# Minibinder substitutions against a nucleotidyl transferase domain protein

The target is a polymerase nucleotidyl transferase domain-containing protein from Eubacteriales, and the sequence used here may be a single domain of it. The site consists of a helix bearing hydrophobic and acidic side chains, the loop leading into it, and a neighbouring patch of surface.

Target sequence: MLNIETIKTKAVPIFKNYGVNQAYIFGSFARGEQNQDSDIDFLIEYDPNADFTLFELVELKYALEEAFHRKVDVVTQGALSKYIRPYVLKDRKAIM

Starting minibinder, 84 residues: MSRKERLLKALEEFYKKLEEKGDLNEAIETVKEILKDILEKKLSPEEKKIKRRDLKPLAKVIVDTEDFIEFKKKVREIIEKKKQ

All structures and binding outcomes here are computer predictions, with nothing measured experimentally. Each variant is made from the current lead, meaning the best design so far, and compared with it. Substitutions are always in the binder.

## The target helix and the loop before it

The first variant combines L39Q and R52E, and computed binding goes down sharply. In the starting design, binder Leu39 rests against target Phe55 and Val58, while binder Arg52 lies on Phe55 and forms salt bridges with Glu56 and Glu59. The variant cannot be placed reliably. Charge repulsion and lost hydrophobic contact are both plausible causes.

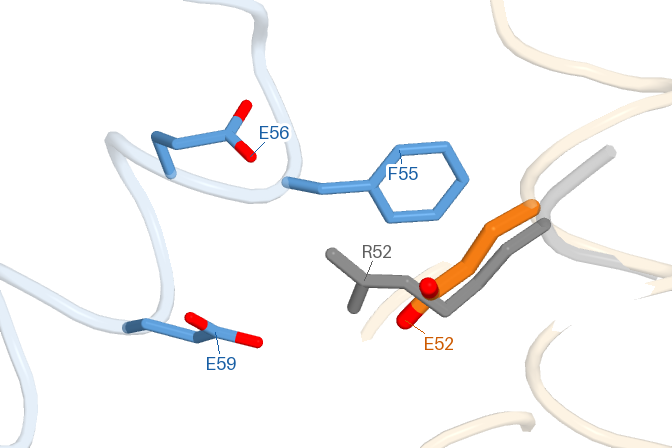
R52E beside target Phe55, Glu56 and Glu59, with the old side chain in gray, the new one in orange and target residues in blue. In every panel, a dashed line is a polar contact in that particular model; the text follows the consensus of the predictions, so the two can differ.

With L35V, predicted binding is improved. Leu35, on binder helix 2, touches target Leu54 and Phe55. Valine keeps these contacts and adds Val58, although binder Lys32 eases away from Leu54. The shorter, branched side chain may let the helices fit together better. This variant becomes the current lead.

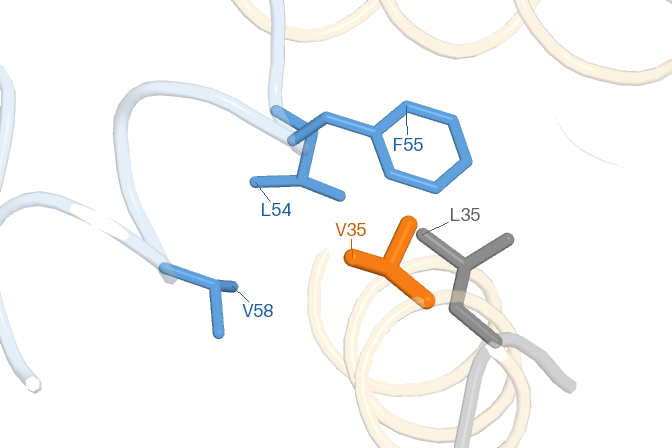
L35V with target Leu54, Phe55 and Val58.

K60I is predicted to diminish binding greatly. Lys60, on binder helix 3, hydrogen-bonds to the backbone of target Ala50 and Phe52 and leans on Thr53. An isoleucine side chain cannot make such bonds and may suit this polar spot poorly, but the modelled complex is too uncertain to confirm that.

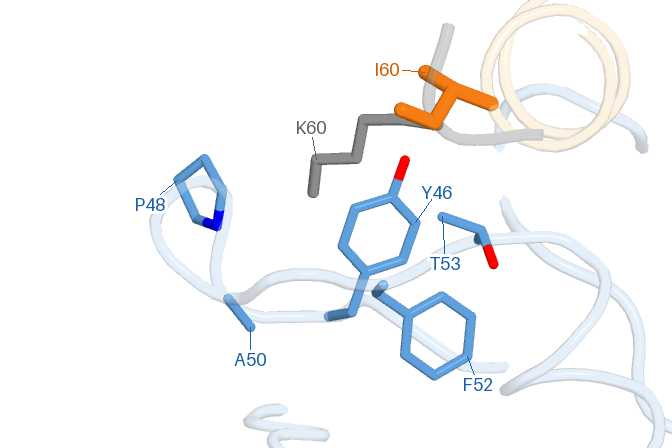
K60I near target Ala50, Phe52 and Thr53.

Pairing R52Y with V63M sends computed binding far down. Binder Tyr52 still meets target Phe55, but the salt bridges to Glu56 and Glu59 are gone. Binder Met63 retains valine's contacts with target Tyr46, Thr53 and Leu54 and also reaches Phe52 and Leu57. The lost charge may outweigh this extra packing, or methionine may itself be too bulky.

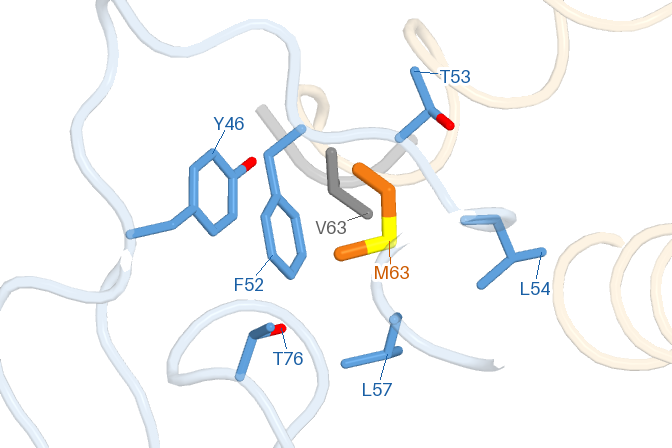
V63M among target Tyr46, Phe52, Thr53, Leu54 and Leu57.

Predicted binding is strongly reduced by V35W. Whereas binder Val35 nestles among target Leu54, Phe55 and Val58, tryptophan reaches only Phe55, and binder Leu39 loses touch with target Glu59. Taken with L35V, this suggests limited room between the helices.

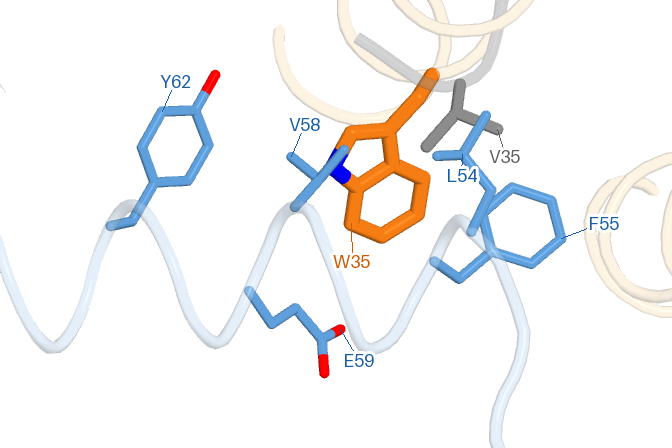
V35W facing target Leu54, Phe55 and Val58.

For K32N with K60L, computed binding drops steeply. Binder Lys32 only grazes target Leu54 and Val58, while Lys60 bonds to the target loop's backbone. No dependable binding mode emerges. The resemblance to K60I casts suspicion on a hydrophobic residue at position 60, though K32N is never tested alone.

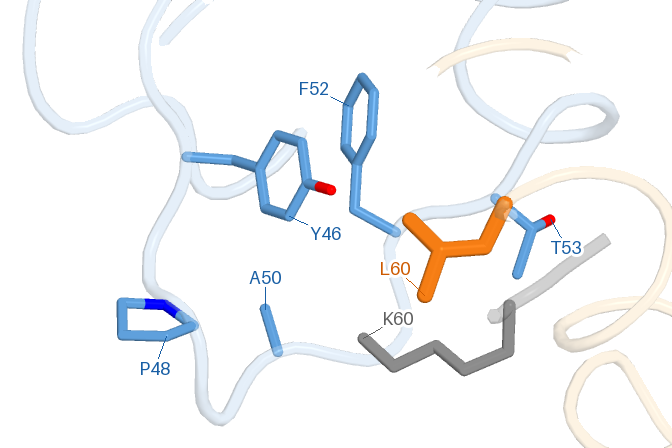
K60L next to target Ala50, Phe52 and Thr53.

## Around target Leu54 and Phe55

R52K and I62E together are predicted to diminish binding severely, and the binder's placement becomes uncertain. Lysine preserves the charge facing target Glu56 and Glu59, but lacks arginine's reach and broad hydrogen-bonding head. Glutamate introduces a charge where binder Ile62 lies against target Leu54. Either change could be responsible.

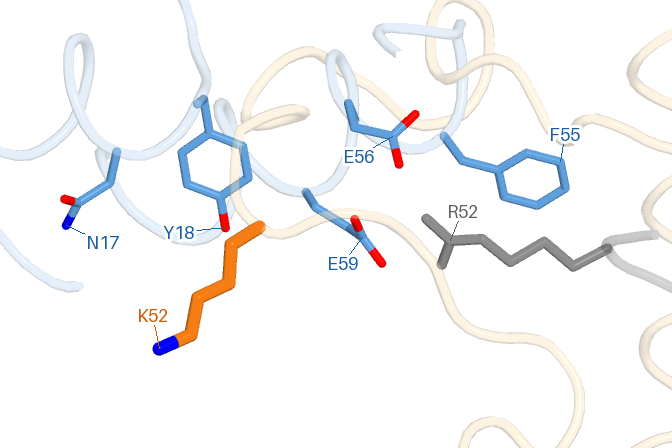
R52K, overlaid on the current lead's pose, with target Phe55, Glu56 and Glu59.

L55K leaves predicted binding much reduced. The binder's Leu55 sits against the ring of the target's Phe55. There is no trustworthy structure for the variant, but burying a charged amine in place of a hydrophobic side chain is likely to be costly.

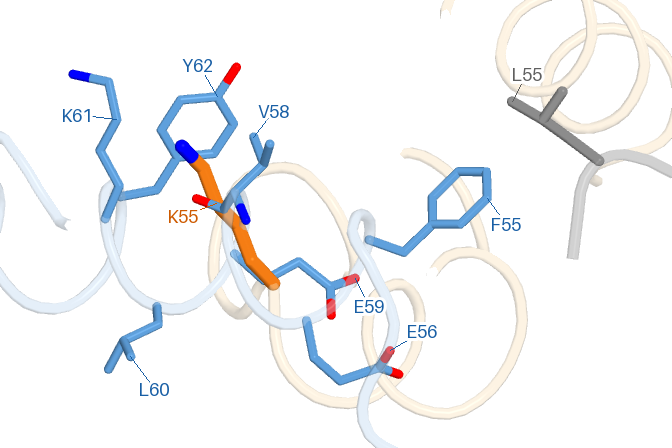
L55K, superimposed on the current lead's pose, near target Phe55, Glu56, Val58 and Glu59.

Computed binding goes down heavily with R52F. Phenylalanine could in principle stack on target Phe55, but it cannot form arginine's salt bridges to Glu56 and Glu59, and the binder finds no convincing position. As a lone substitution, this is the clearest sign that Arg52 matters, probably through charge pairing.

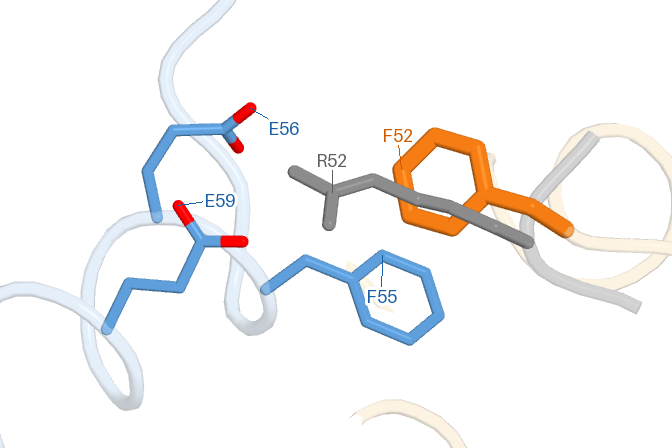
R52F opposite target Phe55, Glu56 and Glu59.

A59G is predicted to cause a large loss of binding. Binder Ala59 touches target Phe55 and makes a backbone-to-backbone hydrogen bond with Leu54. Glycine removes the methyl group and tends to loosen helices, which could disturb this close approach. Its actual contacts cannot be assigned with confidence.

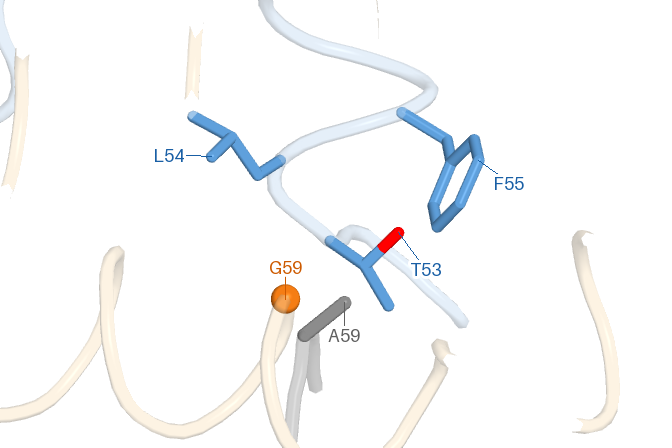
A59G alongside target Thr53, Leu54 and Phe55.

When I38V is combined with E40V on helix 2, predicted binding is greatly reduced. Binder Val38 keeps isoleucine's contact with target Phe55, and binder Ala59 gains packing against Leu54. Position 40, however, loses its hydrogen bond to target Tyr62 and makes no lasting contact. That loss is a likely contributor, although the smaller side chain at 38 may also count.

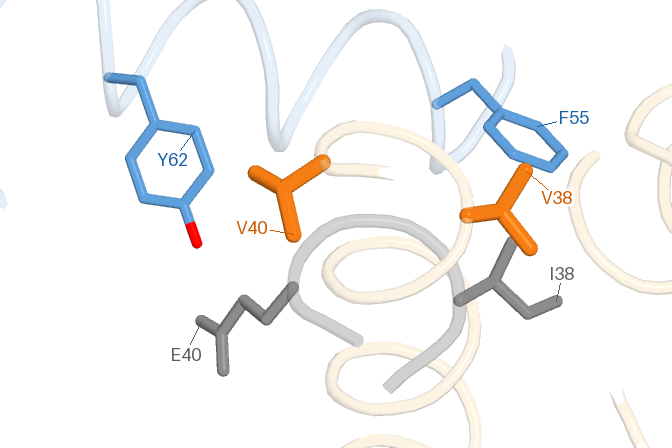
I38V and E40V with target Phe55 and Tyr62.

The variant carrying V31A and V63K shows a steep fall in computed binding. Both binder valines touch target Leu54, and Val63 also meets Tyr46 and Thr53. Shrinking one and charging the other probably erodes the hydrophobic cover over Leu54, though the resulting complex is too poorly defined to tell.

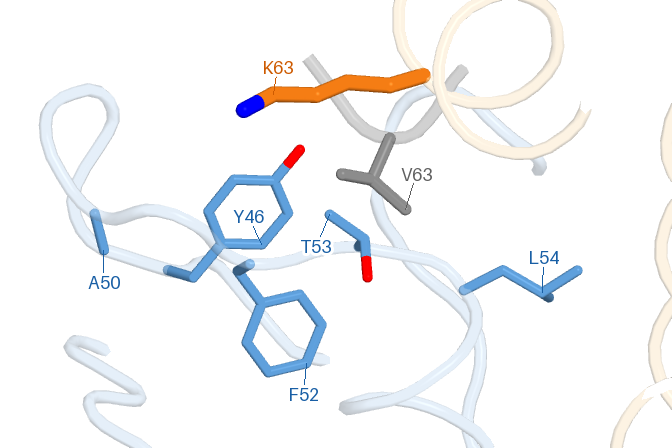
V63K near target Tyr46, Phe52, Thr53 and Leu54.

## The Thr76–Ala79 patch and the face of binder helix 3

I28R with I69E is predicted to boost binding. Binder Ile28 rests on target Ala79, whereas arginine only brushes Ala79 and Leu54. Position 69, on helix 4, has no persistent target contact before or after.

Elsewhere, binder Ala59 gains packing against target Leu54, while binder Val63 reaches Leu57 and switches its backbone hydrogen bond from Tyr46 to Thr76. Binder Lys60 gives up its bonds to the target backbone. The binder seems to settle differently, but neither substitution can be credited alone. Both pass into the current lead, joining L35V.

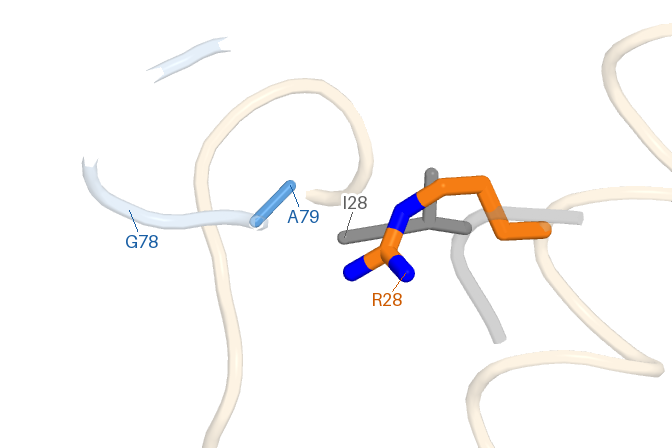
I28R beside target Gly78 and Ala79.

Predicted binding is reduced by R52H plus I62M. Binder His52 stays against target Phe55 but forms no salt bridges with Glu56 or Glu59. Binder Met62 meets target Leu54 more fully than isoleucine does, and binder Lys60 regains its bond to the Phe52 backbone. These gains may partly offset the loss of arginine.

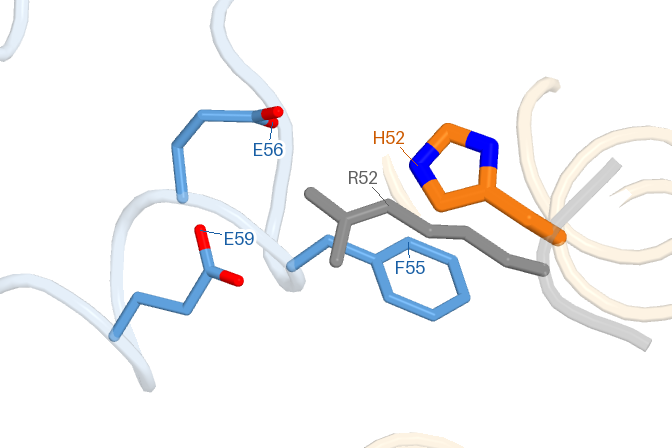
R52H with target Phe55, Glu56 and Glu59.

K56T leaves predicted binding essentially unchanged. Binder Lys56 forms a salt bridge with target Asp51 and lies against Thr53, while threonine merely skims Thr53 and Phe55. This bridge appears dispensable, perhaps because water competes well for its charges. The current lead keeps Lys56.

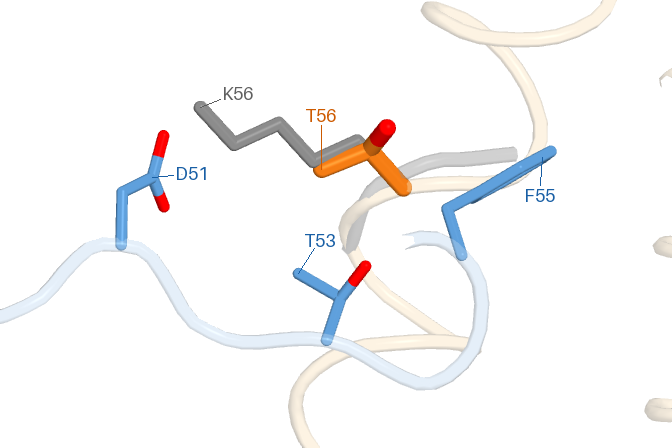
K56T near target Asp51, Thr53 and Phe55.

With L39I and V63R, computed binding goes far down. Binder Ile39 keeps leucine's contacts and adds target Tyr62. Binder Arg63 hydrogen-bonds to target Tyr46 and the Phe52 backbone, but loses valine's packing with Leu54 and Leu57 and its backbone bond to Thr76. Binder Asp64 also loses its bond to the backbone of target Gly78. The new polar contacts seem a poor exchange for valine's fit, though L39I may share responsibility.

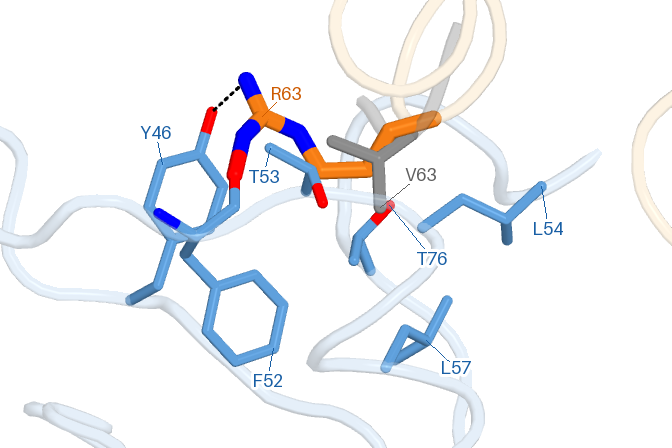
V63R among target Tyr46, Phe52, Leu54, Leu57 and Thr76.

R28E is predicted to diminish binding sharply. Binder Glu28 contacts target Leu54 more closely than arginine does, yet binder Val63 loses Leu57 and Thr76, and binder Asp64 no longer rests on Tyr46. A carboxylate beside the hydrophobic Leu54 may shift this end of the interface unfavorably.

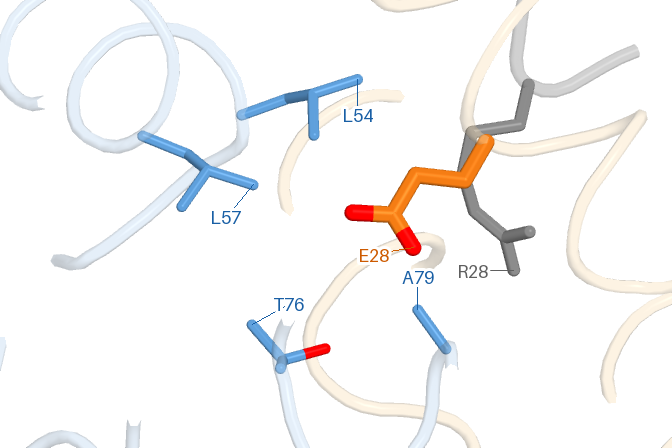
R28E with target Leu54, Leu57, Thr76 and Ala79.

Combining K60T and I62A makes computed binding go up. Binder Lys60, which in the current lead only leans on target Thr53, becomes a threonine that scarcely reaches it. Binder Ala62 sits against target Leu54, which isoleucine only grazed. Binder Lys36 gains contact with target Val58, while binder Ala59 loses its packing with Leu54.

Smaller side chains may allow a closer fit, though their effects cannot be separated. Threonine is also more polar than the isoleucine and leucine tried at position 60, and those replaced a lysine that was still hydrogen-bonded. Both substitutions are kept.

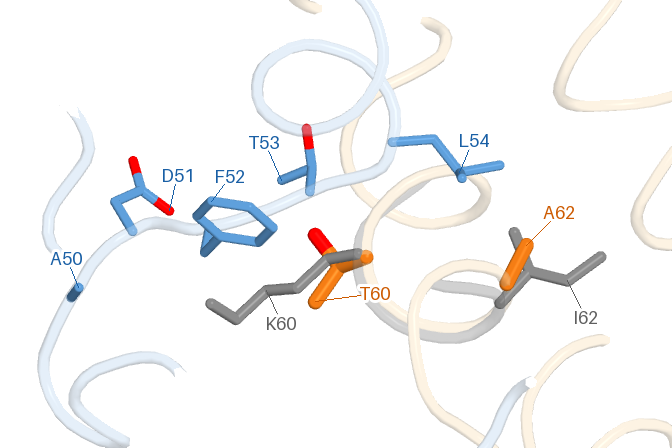
K60T and I62A along target Ala50 to Leu54.

## The whole interface

The best design overall carries I28R, L35V, K60T, I62A and I69E. Its predicted binding is greatly improved over the start, and its interface is modelled with confidence.

Final sequence: MSRKERLLKALEEFYKKLEEKGDLNEARETVKEIVKDILEKKLSPEEKKIKRRDLKPLATVAVDTEDFEEFKKKVREIIEKKKQ

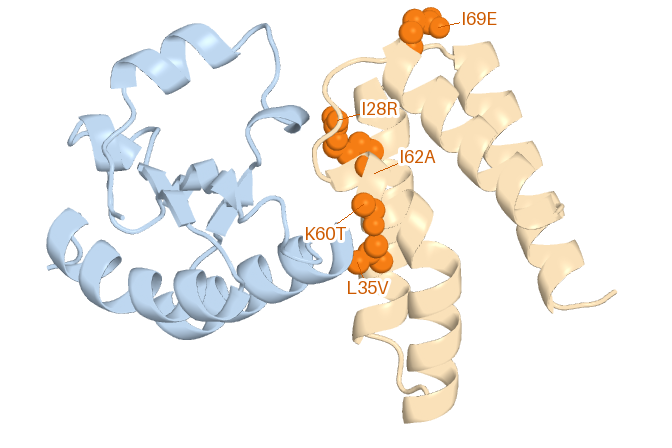
The final complex, with the target in pale blue, the binder in pale orange and side chains that differ from the start as orange spheres.

The predictions favor a closely fitted hydrophobic surface around target Leu54, Phe55 and Val58, supplied by binder Val31, Val35, Ile38, Leu39, Leu55, Ala59, Ala62 and Val63. Compact side chains suit the close approaches: valine at 35 and 63, and alanine at 59 and 62. The evidence is most direct for positions 35, 55 and 59, which are each changed alone.

Around this core, the predictions favor arginine at 52 to pair with target Glu56 and Glu59, and probably glutamate at 40 to bond with Tyr62. In the final model, binder Asp64 hydrogen-bonds to target Tyr46, Thr76 and Gly78, and binder Glu66 pairs with Arg85, though neither position is varied. Position 56 tolerates threonine.

The changes to avoid are replacing Arg52, a bulky ring at 35, lysine at 55, glycine at 59, glutamate at 28 and, at least while Lys60 bonds to the target loop, a large hydrophobic residue at 60. Long or charged side chains at 63 also accompany much lower predicted binding, though always alongside a second substitution.